Sequence variants of a helical minibinder against a Bradyrhizobium PAS domain-containing protein

The target was a PAS domain-containing protein from Bradyrhizobium, and the binder was an 88-residue helical minibinder. The surface it covered was formed mainly by the target's N-terminal helical segment. Nonpolar residues V10, L13, W16, L17, I20 and I21 lay there beside polar or charged N3, H6, K7 and K15. The edge of the site included D24, the loop residues A100 and P101, and P123 on a strand. In the starting design, binder helix 1 ran along much of this surface, and helix 2 lay against V10, G14, L17 and I21. Interfaces were modelled by computer and binding effects were predicted from those models; nothing was measured.

Target sequence: MQNELHKASVWILGKWLGRIIRYDDRADARTDLAEFGAFEANLAEVTVVDHGADFLISRWGAEIGMLCGGNQRNRRLSELPRPSRGQLRRICVRAMMSRAPAAENAVWAVRGGIWECVMLALPAAGNEDGVSHLLIALLFAPHPLFTDPFQPEDAARAIATPSIDS

Starting binder sequence: MASRSERFARALLALAALYLRARTPAAKRDVRRYLRRFDEYFRRLDELGDPGGPRHRAYARRYERAAHRFLKRSLPRIRRRLRRRRRR

Backbone model:
Amino acid sequence: MQNELHKASVWILGKWLGRIIRYDDRADARTDLAEFGAFEANLAEVTVVDHGADFLISRWGAEIGMLCGGNQRNRRLSELPRPSRGQLRRICVRAMMSRAPAAENAVWAVRGGIWECVMLALPAAGNEDGVSHLLIALLFAPHPLFTDPFQPEDAARAIATPSIDS
Amino acid sequence: MASRSERFARALLALAALYLRARTPAAKRDVRRYLRRFDEYFRRLDELGDPGGPRHRAYARRYERAAHRFLKRSLPRIRRRLRRRRRR
């Protein structure tokens, strides 16, 4: 796992945590993501719809769009192409059902190559009936097996070894 | 293998879950007291500037290690306090 992705996730979690303390369960407070700085491009927001069966995308960060099929605002997670559909739905369901943040490491074959991805699903609003909104962070780095062409012997060895962390 | 930063992120997720699952304002205030202690660590990380630079990495490792140790010691205490508050 690339250590820099986890350092970025600690910073995002710290910012998100300060935010939920200030704006706990208030939907309108979720619309200003400026405190995330450049990482705003790595954020998406979803609203829980169909009694928890699906998620409607209300925000789709610019870097996510560049890597993952353009702006998906106003689509449902069930309408996304693979692999993002299954992986994003799974982590959002986990966060919604547990009423807690969920984190997952993944490998995404997306525009421009194979990428390591740290996914965070962060409850942003809810009530006694459950979570109603989630903030999603997608942090990308080039996958080390496919992005280090200056060390081909390491790349060849790594391709022969299956990944366990995805 | 889980890195130090990955383990810290997971511990921070656990603290956030305790805050979100706390059902009363009093329980949230108890967890928030621990969260305020972390605000100093995150504020210092922000003040170091460029998160990818060598100075930031050296200071970040020190502060992250200290924050992680504090969090690991604090989670059992927070969980005990929240269990007492769940009794009706």

Each variant below was compared with the parent sequence, meaning the best design up to that point.

1. The first variant carried a single substitution in helix 1, L to A at position 12. It underperformed the parent sequence in silico, and the parent was retained. L12 had packed against target L13, whereas the model gave no reliable placement for A12. The smaller side chain probably offered too little nonpolar surface to this leucine.

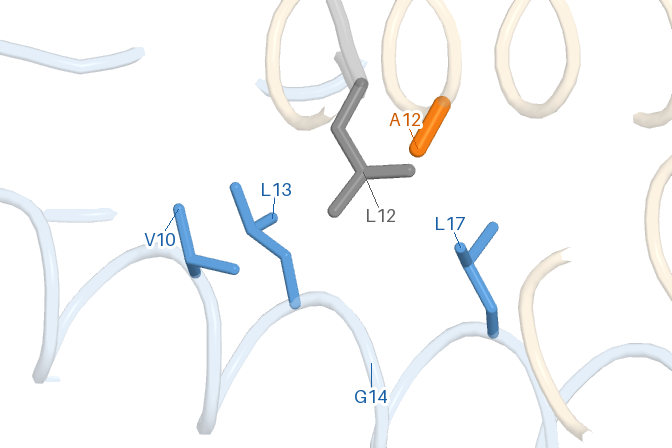
Close-up of L12A with target residues V10, L13, G14 and L17; the old side chain is gray, the new one orange and the target blue. Throughout, dashed lines are the polar contacts of just the one model drawn; a bond that most other predictions lack is treated as absent in the text.

2. Two helix 1 substitutions were combined next: S to L at position 5 and Y to F at position 19. The pair was predicted to be deleterious, so the parent sequence stayed unchanged. S5 had hydrogen-bonded to target N3 and packed on H6 and K7, while Y19 had packed on I20 and I21. Neither new residue was placed reliably. Leucine cannot replace the serine's side-chain hydrogen bond, which may have contributed, but the two effects were not separated.

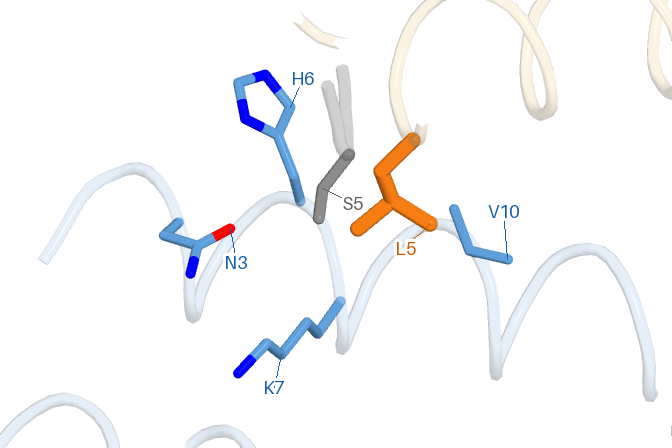
Close-up of S5L with target residues N3, H6, K7 and V10.

3. In helix 2, D was changed to L at position 39. This variant outperformed its parent in silico and became the new parent sequence. D39 had made no steady contact, whereas L39 lay lightly against target G14, L17, G18 and I21. A nonpolar side chain presumably suited this largely nonpolar patch better than a charged one. Elsewhere, binder E6 gained a hydrogen bond to N105, and the salt bridge of K28 now involved D25.

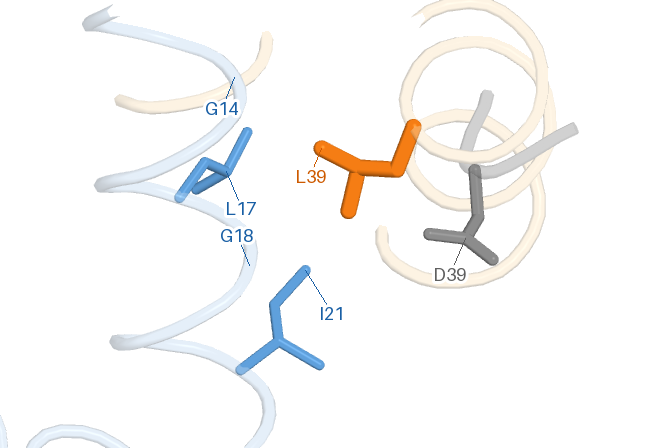
Close-up of D39L with target residues G14, L17, G18 and I21.

4. The next substitution, E to Q at position 6 in helix 1, was predicted to be harmful and was not carried forward. E6 had packed on target H6 and hydrogen-bonded to N105. Q6 kept only a slight contact with H6, and binder S5 also lost its hydrogen bond to N3. Removing the negative charge may have weakened this polar corner.

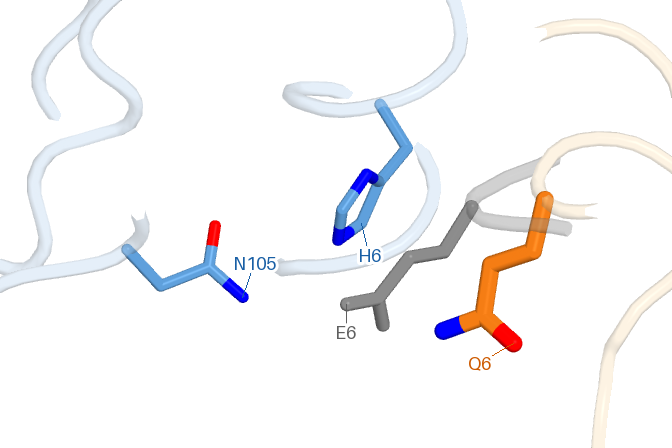
Close-up of E6Q with target residues H6 and N105.

5. This variant combined K to R at position 28, L to D at position 39 and H to Y at position 56. It underperformed the parent sequence by a large margin in silico and was set aside. K28 had formed a salt bridge with target D25, L39 had touched the G14, L17, G18 and I21 patch, and H56, in a loop, had made no steady contact. None of the new residues was placed with confidence. Restoring the charge at position 39 probably contributed, since the opposite change alone had been favorable, but the size of the loss could not be divided among the three.

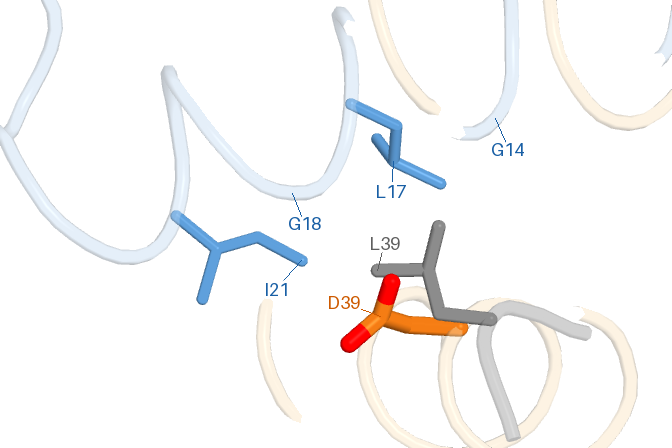
Close-up of L39D with target residues G14, L17, G18 and I21.

6. K to R at position 28 was then paired with L to D at position 35, also in helix 2. The combination was predicted to be strongly deleterious, and the parent sequence was kept. L35 had packed on target L17 and I21, and K28 had bridged to D25; both contacts became uncertain. A charged aspartate was probably a poor match for the two nonpolar residues, although the share due to K28R remained unknown.

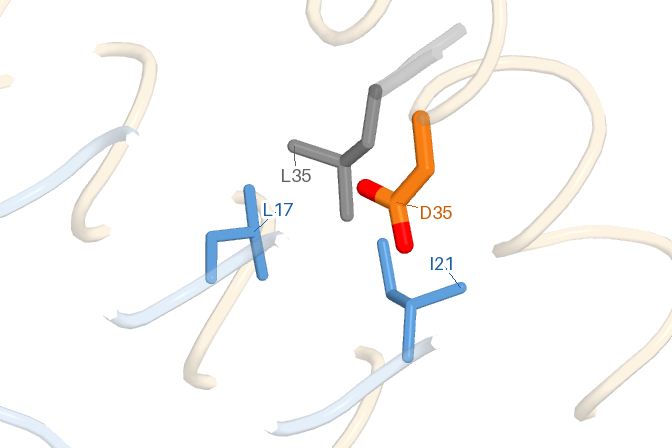
Close-up of L35D with target residues L17 and I21.

7. Helix 1 received two substitutions, A to M at position 16 and R to L at position 21. Their joint effect was predicted to be very harmful, and they were not retained. A16 had packed on target W16, L17 and P101, while R21 had packed on S98 and hydrogen-bonded to its backbone. The new side chains had no dependable pose. Leucine cannot make the arginine's hydrogen bond, a likely part of the loss, but the added bulk at position 16 was not tested separately.

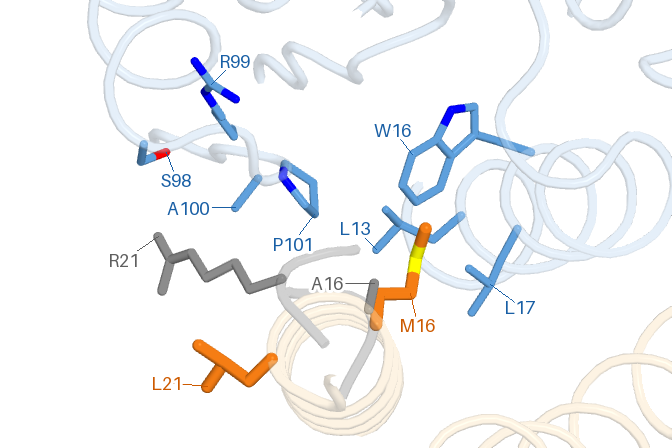
Close-up of A16M and R21L, with the variant laid onto the earlier design's pose, beside target residues L13, W16, L17, S98, R99, A100 and P101.

8. Position 21 was changed again, R to V, together with F to L at position 42 in helix 2. In silico, this variant fell far below its parent, which remained in place. R21 had held the backbone of target S98, and F42 had packed on V10 and G14. Valine has no polar group to replace the arginine's, and leucine lacks the aromatic ring of phenylalanine. Either change could have mattered, and the uncertain new pose did not distinguish them.

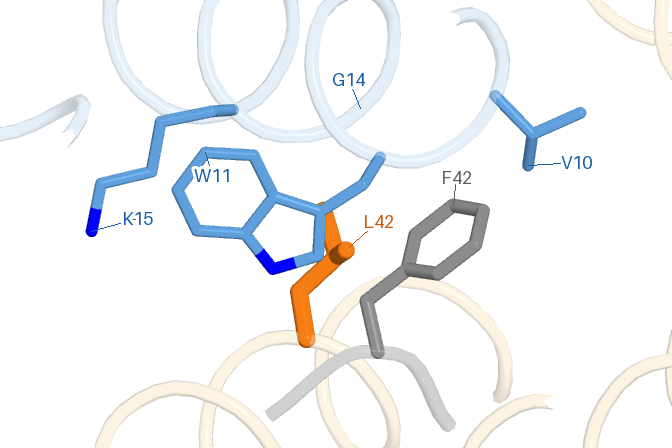
Close-up of F42L with target residues V10, W11, G14 and K15.

9. S to K at position 5 was tested alone. The substitution was predicted to be highly deleterious and was discarded. S5 had hydrogen-bonded to target N3 and packed on H6 and K7, but K5 could not be placed reliably. A long side chain probably fitted poorly where a small one had sat, an explanation also compatible with the earlier S5L pair.

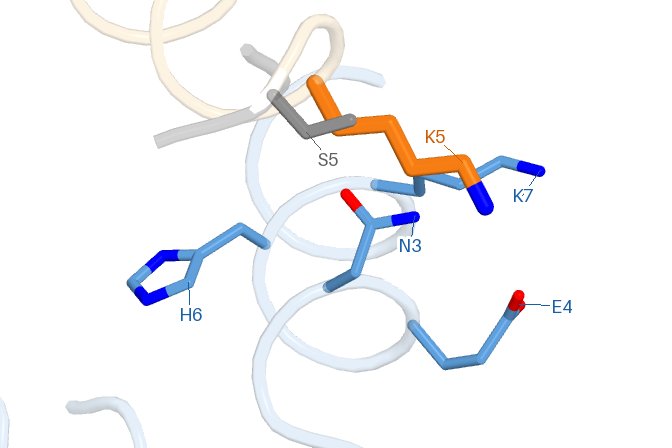
Close-up of S5K, with the variant laid onto the earlier design's pose, beside target residues N3, E4, H6 and K7.

10. In the loop before helix 1, S was replaced by P at position 3. The variant was predicted to be harmful, leaving the parent sequence as it was. S3 had lightly touched target N3 and H6, whereas P3 made no steady contact. The hydrogen bond from binder E6 to N105 was also lost. Proline's lack of a polar side chain may have contributed.

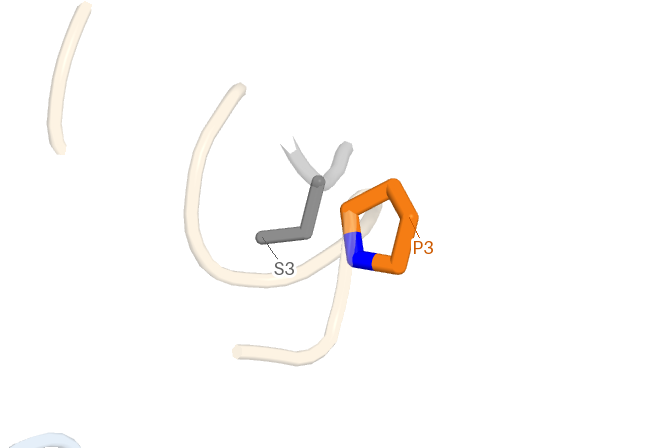
Close-up of S3P, with the old binder laid onto the new pose; no target residue is close enough to be drawn.

11. Two further helix 1 substitutions were joined, A to L at position 17 and R to F at position 21. Together they were predicted to be strongly harmful and went no further. A17 had made slight contact with target A100 and P101, and R21 had again hydrogen-bonded to the backbone of S98. Neither replacement had a trustworthy pose. Loss of arginine's polar group was a plausible factor, as with leucine and valine, but A17L could also have contributed.

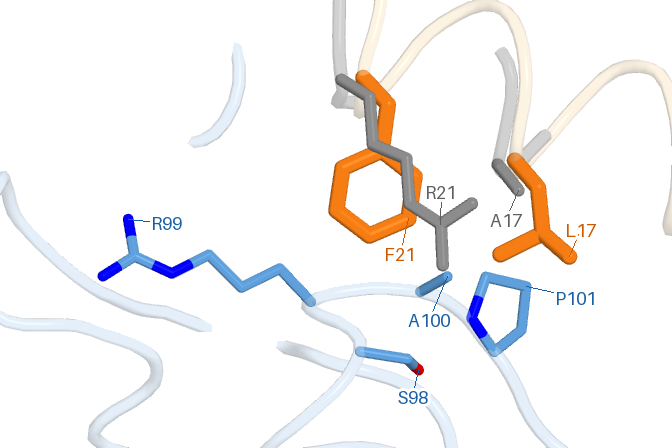
Close-up of A17L and R21F, with the variant laid onto the earlier design's pose, beside target residues S98, R99, A100 and P101.

12. D was changed to Y at position 50, in the loop after helix 2. This variant outperformed its parent by a large margin in silico and became the new parent sequence. D50 had made no steady contact. Y50 packed on target K7 and W11, and its backbone hydrogen-bonded to W11. The aromatic ring probably supplied a favorable surface for W11. Binder P51 also gained packing on F39, and Y19 a hydrogen bond to D24, although K28 lost its salt bridge with D25.

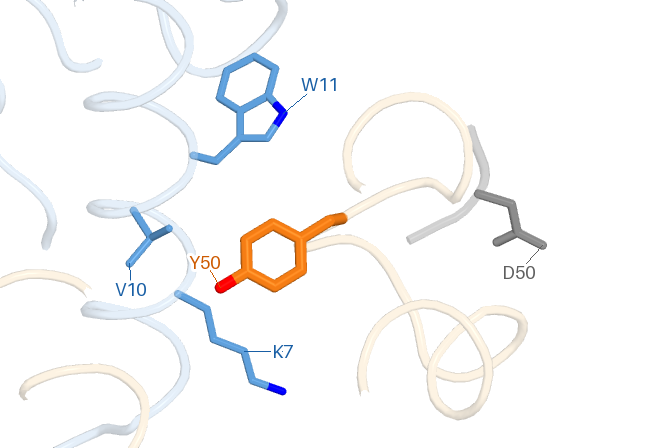
Close-up of D50Y, with the old binder laid onto the new pose, beside target residues K7, V10 and W11.

13. The same position was then changed from Y to A. This was predicted to be deleterious, and Y50 was kept. A50 made no steady contact, losing the packing on target K7 and W11 and the backbone hydrogen bond. Binder L13 gained packing on A103 and F42 on V10, but F42 lost K15 and P51 lost F39. The missing aromatic surface was the likeliest cause.

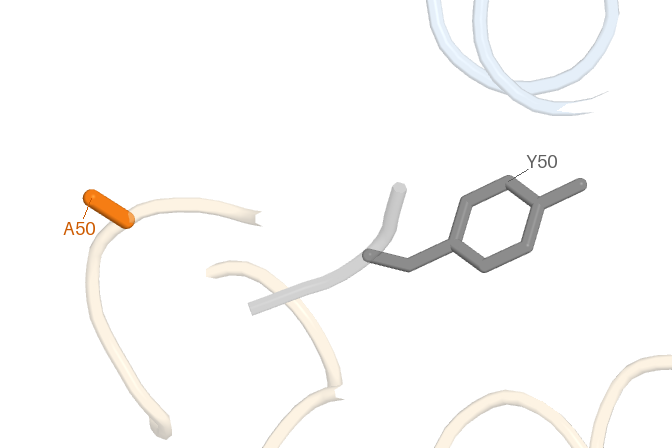
Close-up of Y50A, with the old binder laid onto the new pose; no target residue is close enough to be drawn.

14. Y to G at position 50 followed. It too underperformed the parent sequence in silico, which was therefore unchanged. G50 retained only a slight contact with target W11, without the packing on K7 or the backbone hydrogen bond. As with alanine, the absence of a large aromatic side chain probably explained the loss.

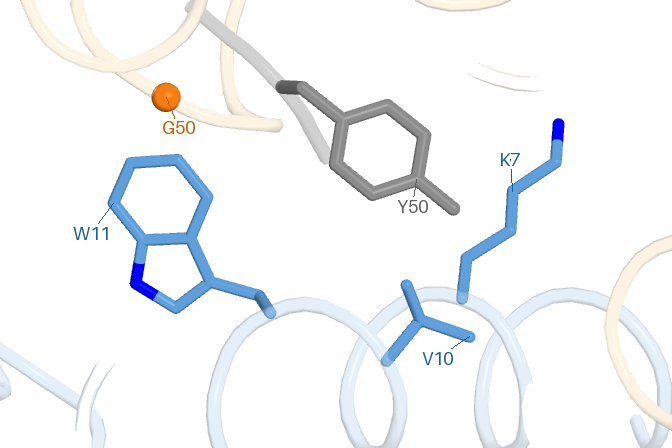
Close-up of Y50G with target residues K7, V10 and W11.

15. Three substitutions were made together: S to T at position 3, A to L at position 9 in helix 1, and D to E at position 46 in helix 2. The combination was predicted to be beneficial and was carried forward as the new parent. T3 touched target N3 and H6 only lightly, where S3 had hydrogen-bonded to N3. L9 packed on S9 and V10, which A9 had barely reached, and E46 kept the salt bridge with K15 but lost the hydrogen bond to W11. Greater nonpolar contact at position 9 may have helped, though no single substitution could be credited.

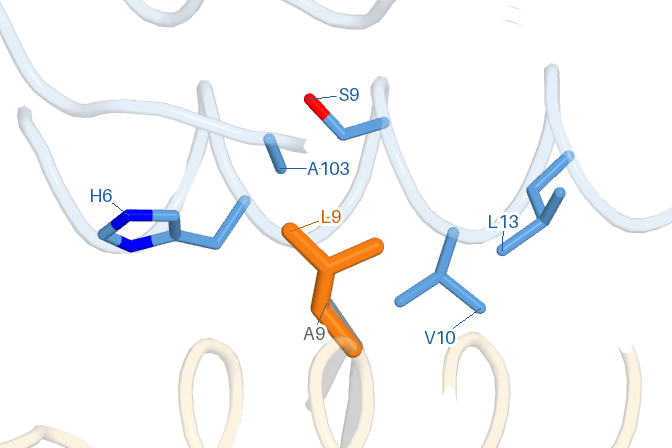
Close-up of A9L with target residues H6, S9, V10, L13 and A103.

16. Two neighboring loop glycines were replaced, G to F at position 52 and G to N at position 53. The pair was predicted to be helpful, and it entered the parent sequence. Neither glycine had made steady contact. F52 packed on target A8 and F39, while N53 still touched nothing steadily. The new nonpolar, aromatic contact was the more visible explanation, but the substitutions were not tested apart.

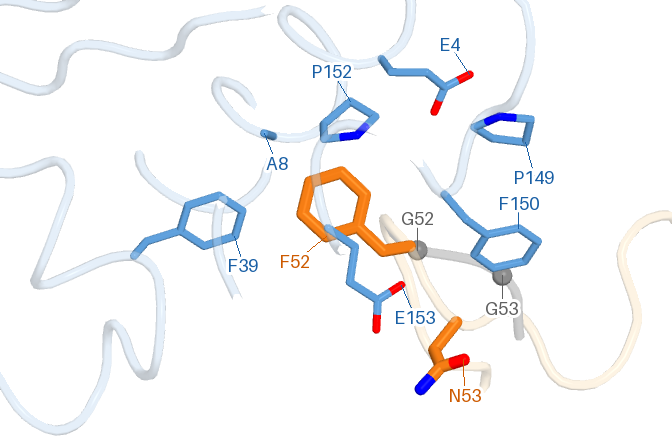
Close-up of G52F and G53N with target residues E4, A8, F39, P149, F150, P152 and E153.

17. The last variant combined F to Y at position 52 with E to Q at position 64 in helix 3. It was predicted to be deleterious, and the parent sequence was retained. Y52 still packed on target F39 but no longer on A8, while residue 64 touched K7 only slightly both before and after. Tyrosine's added polarity may have suited this nonpolar spot less well, although E64Q also removed a charge near K7. Binder R21 gained packing on R99, without an overall predicted benefit.

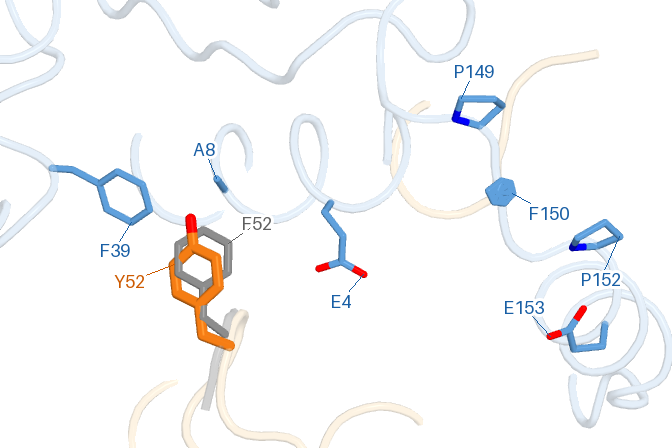
Close-up of F52Y with target residues E4, A8, F39, P149, F150, P152 and E153.

The best design overall was therefore the variant with F52 and N53, which also carried T3, L9, L39, E46 and Y50. It was predicted to be far better than the starting design.

Final binder sequence: MATRSERFLRALLALAALYLRARTPAAKRDVRRYLRRFLEYFRRLEELGYPFNPRHRAYARRYERAAHRFLKRSLPRIRRRLRRRRRR

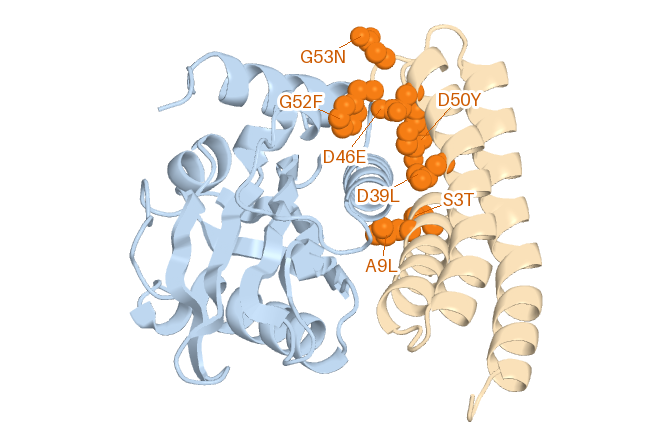
The whole final complex, with the target pale blue, the binder pale orange and the side chains that differ from the start shown as orange spheres.

Taken together, the predictions favored a binder that matched the target's nonpolar helical face while preserving a few polar contacts at its edges. In helix 1, L12 deserved to stay large and nonpolar against L13. S5 was best left small and polar near N3 and H6, and E6 best left acidic near H6 and N105. In helix 2, a leucine at position 39 was favored over aspartate, and L35 probably needed to remain nonpolar against L17 and I21.

The loop after helix 2 offered the clearest gain: an aromatic residue at position 50, beside K7 and W11, was favored over aspartate, alanine and glycine. Phenylalanine at position 52 appeared suited to A8 and F39, but its effect was never isolated. The same caution applied to leucine at position 9, and to keeping R21 at the S98 backbone, F42 near V10 and G14, and small alanines at positions 16 and 17. An acidic residue at position 46 could pair with K15, and K28 with D25, though neither contact was tested alone. The predictions advised against placing charge on the L17 and I21 patch, trimming large side chains that pack on the helix, or putting a long side chain at position 5.